Researcher: The target is an acylphosphatase from an unclassified Elusimicrobiota bacterium: MMRLKLRISGSVQGVGYRFFMQGLARRQDLTGWVRNCSNGDVETEAQGQKERLEDFILQLEKGHPWAQVSKIMREPLPEKILEKGFEIRF

The starting binder is a nanobody, numbered sequentially along its chain: QVQLVESGGSLVQPGGSLRLSCAASGRTSSIVLLGWFRQAPGKEREFVAAIFPFIDLTNYADSAKGRFTLSRDNTKNTVYLQMNSLKPDDTAVYYCAALLKPSRRISNDDEFYWGQGTQVTVSS

Predicted starting complex, target first:
């Protein structure tokens, strides 16, 4: 069980990326949230099993045909106890 | 650009079922995401379910998971929302929504095209 902060750069806004990410996160039993940043990045905190988080990151990079991901920065975070769901923050 | 026509909204009793449909026309080859939102009286429009036509991914809101099923037909221009075990809290106008591939990046937000909506009322 681990928690990561991810900052996703590239052409990633305006293509339904947050809804795509929520669907992927639910598929992988991840909890957390996602938002659009004012600079065009997408930012997320995601929590779950390490192997599932690694698959999630791979799909974020390569799984959306109209997003062009140039970089994903990752930062370990402390776990949140009893977090449920994966939320889009507007 | 794209036109969305919903149908299937009705009055049903709690525990009942409905099937909504949304037919898309126009620039449908540019559709990135096609699905459903809903708006109850006095509330903000909220996400229900959507499919990404090109990558076989369906996303459901927590309130819909397990009770609602989103599907599409072979034309890939029509989606259906099968709603089972309906509750009074599901009462809302249901809007079909489409997100198109942007031709240029004027806005950083997802800008949806909307249908006119179809009323679903769950009442005893």

How does it sit?

Modeller: The structures and binding changes here are all computed, not measured. The binder covers a target helix and neighbouring loops. Its L33, F37, F47, F52 and F112 gather around target F19, while CDR2 lies along the helix. CDR3 meets the target's Q13 to G16 loop and R18, and all three CDRs touch target W66.

Researcher: Relative to the starting design, our first baseline, would V32I in CDR1 be expected to raise or lower binding?

Modeller: Raise it, most likely. Valine rests against target W66; isoleucine keeps that contact and also reaches V15. The extra carbon probably fills a little hydrophobic space between them. V32I joins the baseline.

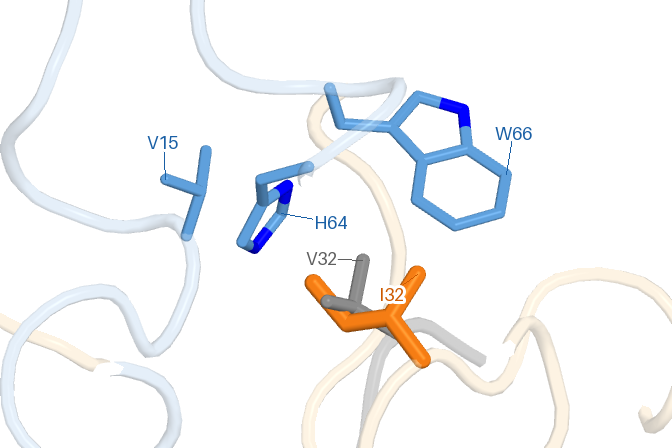
V32I near target V15, H64 and W66, with the old side chain gray, the new one orange and the target's residues blue. In every panel, a dashed line is a polar contact in that particular model; some don't hold up in repeat predictions, and the text doesn't count them.

Researcher: Is D110Q, in CDR3, a mutation I'd regret ordering?

Modeller: Probably; predicted binding gets far worse. Aspartate sits against target G14, hydrogen-bonds to the backbone of V15 and G16, and forms a salt bridge with R18. Glutamine is longer and uncharged, and the variant has no reliable placement on the target. The baseline stays.

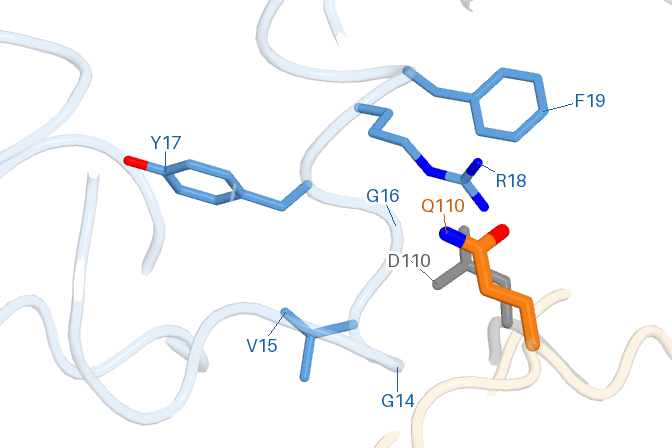
D110Q beside target residues G14 through F19.

Researcher: Is the F52N variant, in CDR2, an improvement over the baseline?

Modeller: No, it's predicted to be a large step backward. Phenylalanine lies against target F19 and F20, whereas with asparagine no convincing complex emerges. A small polar group presumably cannot cover that aromatic patch.

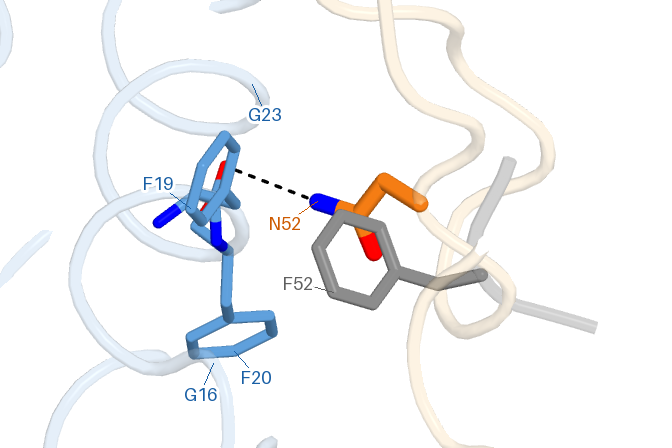
F52N with target G16, F19, F20 and G23.

Researcher: Is binding impaired by D110L?

Modeller: Yes, severely, by prediction, and the binder's position becomes uncertain. Leucine resembles aspartate in shape, but its side chain can neither accept hydrogen bonds from the target's loop nor pair with R18. Shape alone seems insufficient.

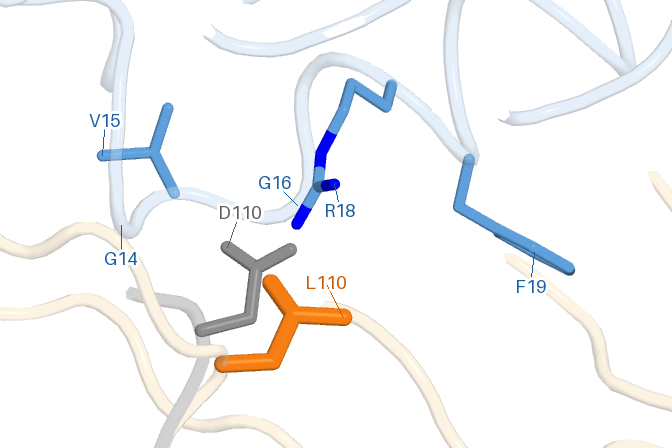
D110L with target G14, V15, G16, R18 and F19.

Researcher: Could you help me understand how N59R, in CDR2, affects recognition of the target?

Modeller: Predicted recognition suffers badly. Asparagine nestles against target Q22 and G23, hydrogen-bonding to Q22 and the F19 backbone. Arginine yields no trustworthy arrangement. It may be too long, and it would bring positive charge near target R26.

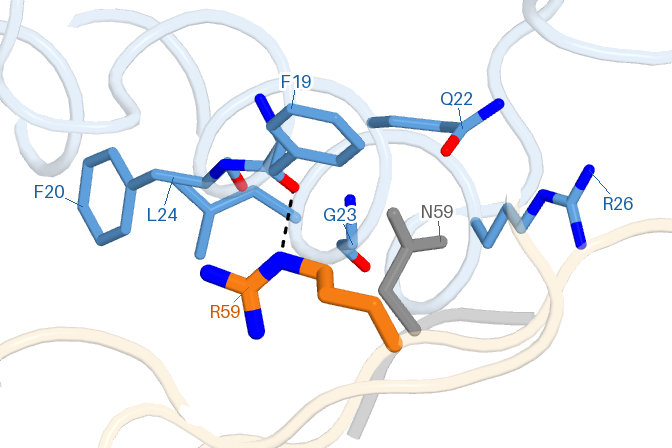
N59R among target F19, F20, Q22, G23, L24 and R26.

Researcher: Would L57D, also in CDR2, be expected to raise or lower binding?

Modeller: Lower it, most likely. Leucine covers target F20, G23 and L24; aspartate trades these for a salt bridge with R27. Binder I55 gains target P65, but binder F54 loses F20, H64 and P65. The new charge pair apparently fails to repay the lost hydrophobic packing, so leucine stays.

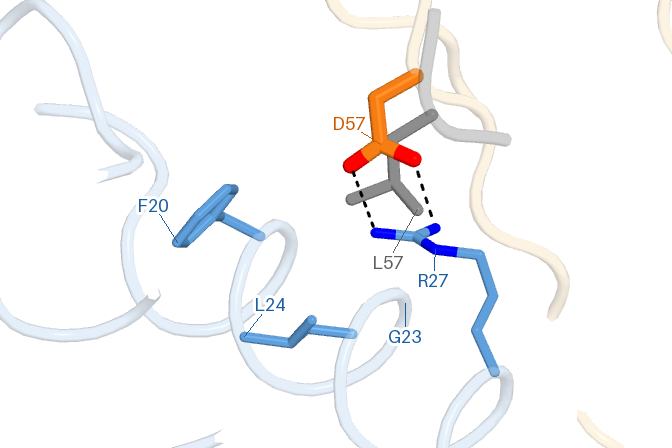
L57D with target F20, G23, L24 and R27.

Researcher: Would I regret ordering D56V next door?

Modeller: Not really; predicted binding is about unchanged. Aspartate only grazes target R27. The valine variant hydrogen-bonds to R27 through its own backbone, which requires no particular side chain. The baseline keeps D56.

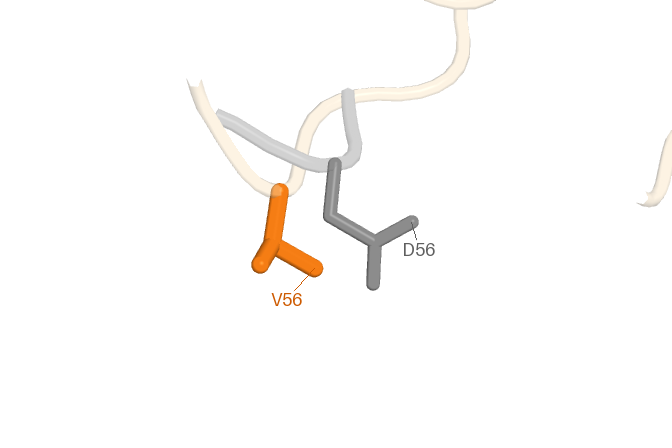
D56V, with no target residue close enough to be drawn.

Researcher: Does D110F improve on the baseline?

Modeller: No, it's a major setback in the prediction, with no dependable binding geometry. The ring lacks aspartate's means of engaging the target's loop backbone and R18, and its bulk may crowd the site too.

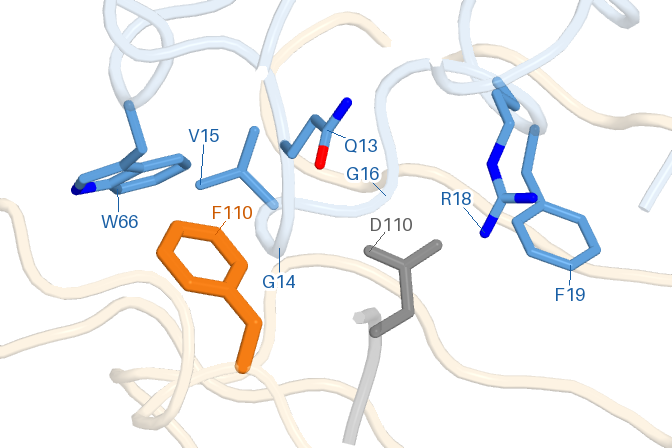
D110F laid onto the earlier design's pose, with target Q13 through G16, R18, F19 and W66.

Researcher: Does N59D impair binding?

Modeller: Not at all; it's predicted to enhance it. Aspartate keeps the hydrogen bond to target Q22 and the contact with G23, loses the bond to the F19 backbone, and now lies against R26 in a salt bridge. That pairing plausibly outweighs the losses, which include binder L57's contact with F20 and binder L99's with V15. N59D is carried forward.

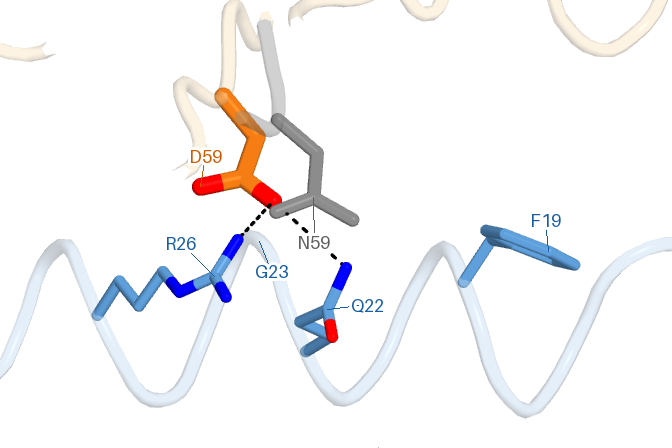
N59D with target F19, Q22, G23 and R26.

Researcher: What does L57Y do to recognition?

Modeller: Recognition is expected to suffer greatly. In this baseline, leucine fits against target G23, L24 and R27. With tyrosine, the complex cannot be placed with confidence. A large, rigid ring may not fit so close to the helix.

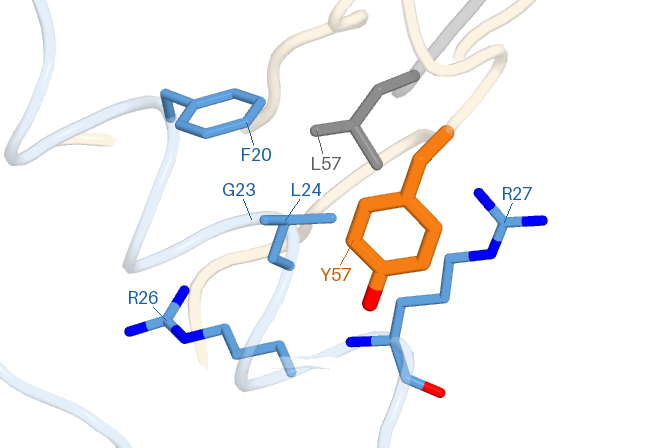
L57Y with target F20, G23, L24, R26 and R27.

Researcher: Relative to the baseline, should D59T raise or lower binding?

Modeller: Raise it, most likely. Threonine gives up aspartate's contact and salt bridge with target R26, but keeps the Q22 hydrogen bond, adds one to the G23 backbone and touches F19. Binder F52 gains target G16, I55 gains P65 and L57 regains F20, while F54 loses F20 and H64. A snug polar fit seems to matter more here than charge. T59 enters the baseline.

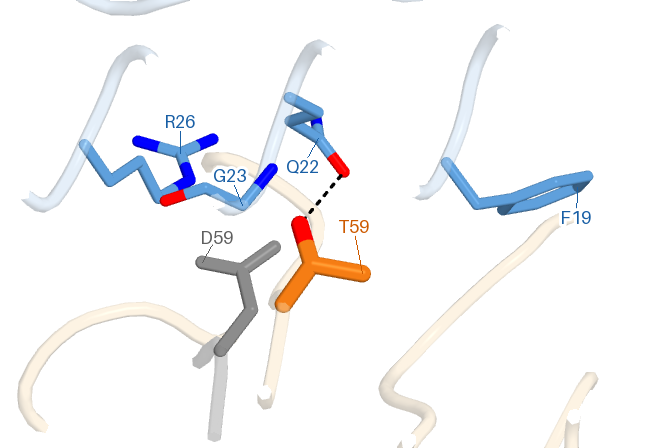
D59T with target F19, Q22, G23 and R26.

Researcher: Is L33S, in CDR1, something I'd regret ordering?

Modeller: Probably; modelled binding is much worse. Both leucine and serine touch target F19, so that contact alone doesn't explain it. Elsewhere, binder F52, I55 and D56 lose their contacts with G16, P65 and R27, respectively, while binder F47 gains R26 and F54 regains F20 and H64. Leucine's hydrophobic bulk may support the cluster around F19.

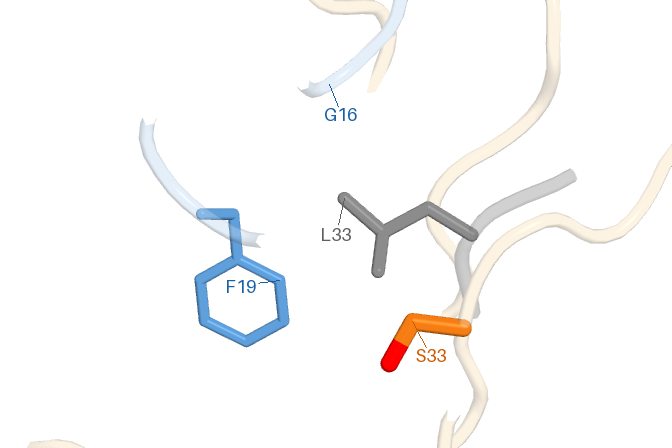
L33S with target G16 and F19.

Researcher: Is the L99I variant, in CDR3, an improvement?

Modeller: No, it's a predicted step backward. Leucine presses against target V15, while isoleucine merely brushes G14 and G16. They are the same size, so branching closer to the backbone probably spoils the reach.

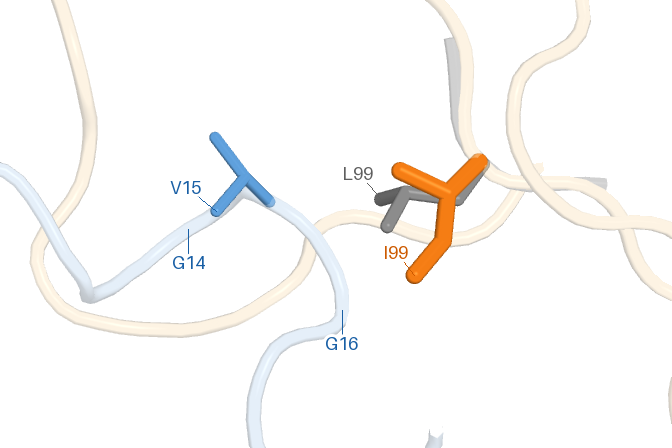
L99I with target G14, V15 and G16.

Researcher: Is binding impaired by D109R, also in CDR3?

Modeller: No, it's predicted to be preserved. Aspartate scarcely meets target G14 and N36, and arginine only skims G14. Tolerating a charge reversal suggests a peripheral position. The baseline stays.

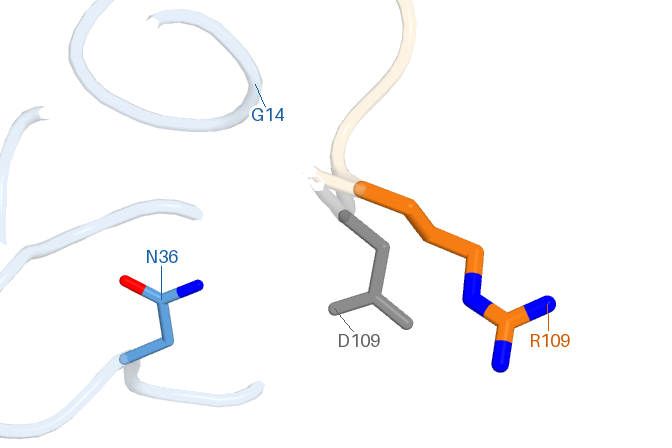
D109R with target G14 and N36.

Researcher: I wonder how neighbouring N108H affects recognition.

Modeller: It looks essentially the same in the prediction. Asparagine leans on target Q13; histidine hydrogen-bonds to Q13 and, through its backbone, to N36. These bonds bring no clear benefit, perhaps because water competes for them. N108 remains.

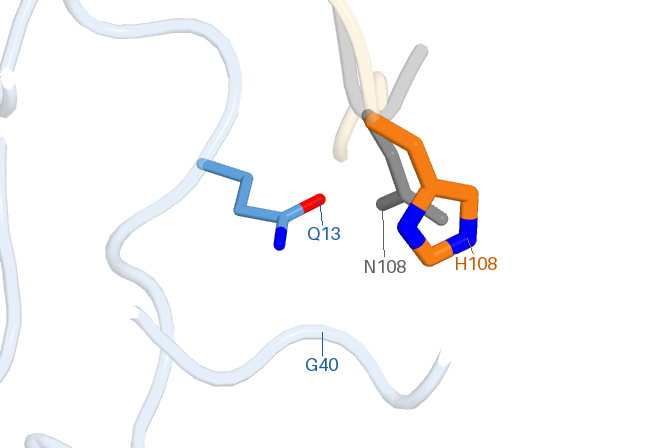
N108H with target Q13 and G40.

Researcher: Would you expect D110E to raise or lower binding?

Modeller: Neither; it would likely leave binding about unchanged. Glutamate retains the contact with target G14, the G16 backbone hydrogen bond and the R18 salt bridge. It loses the V15 bond but packs against G16. Since similarly sized glutamine fared so poorly, negative charge appears to be the requirement. D110 stays.

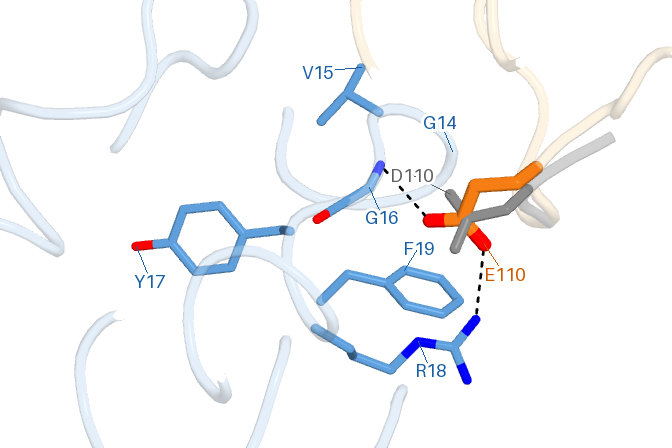
D110E beside target residues G14 through F19.

Researcher: And would I regret ordering F52D?

Modeller: Probably; predicted binding drops sharply, and no credible complex forms. Phenylalanine now contacts target G16, F19 and F20. As with asparagine, losing the ring likely matters, and a charge on this greasy surface could add to the cost.

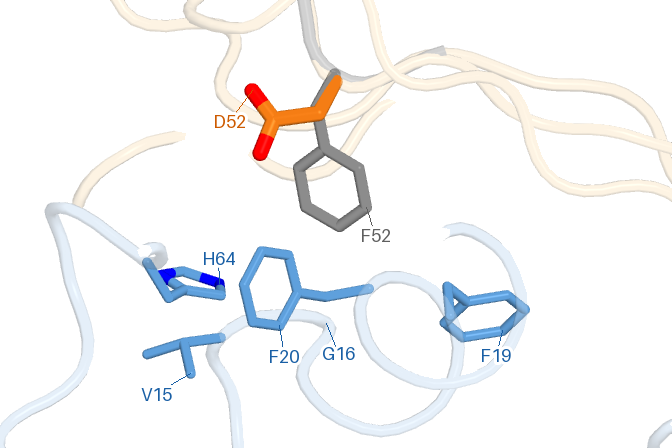
F52D laid onto the earlier design's pose, with target V15, G16, F19, F20 and H64.

Researcher: Which design comes out best overall?

Modeller: The one carrying V32I and N59T, the latter reached by way of aspartate. It has a confidently modelled interface and is predicted to bind far better than the start: QVQLVESGGSLVQPGGSLRLSCAASGRTSSIILLGWFRQAPGKEREFVAAIFPFIDLTTYADSAKGRFTLSRDNTKNTVYLQMNSLKPDDTAVYYCAALLKPSRRISNDDEFYWGQGTQVTVSS

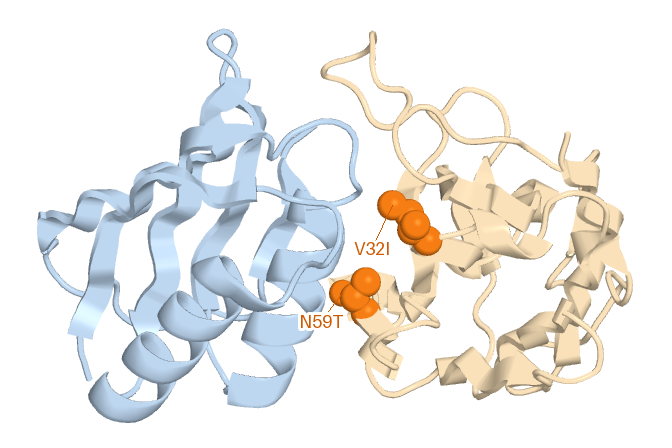
The final complex, target pale blue and binder pale orange, with side chains that differ from the start as orange spheres.

Researcher: What does this target want from a binder?

Modeller: The predictions favor a carboxylate at binder position 110, facing the target's loop backbone and R18, and hydrophobic cover for target F19 and F20, notably from binder L33, F52 and L57. Around target V15 and W66, they prefer isoleucine at binder 32 and leucine at 99. At binder 59 they favor a compact side chain that hydrogen-bonds to target Q22, with threonine the best tried.

Binder positions 56, 108 and 109 tolerate the substitutions tried. The changes to avoid are removing the charge at 110, putting small polar residues at 33 or 52, adding bulk at 57 or 59, and trading the hydrophobic fit at 57 for a salt bridge.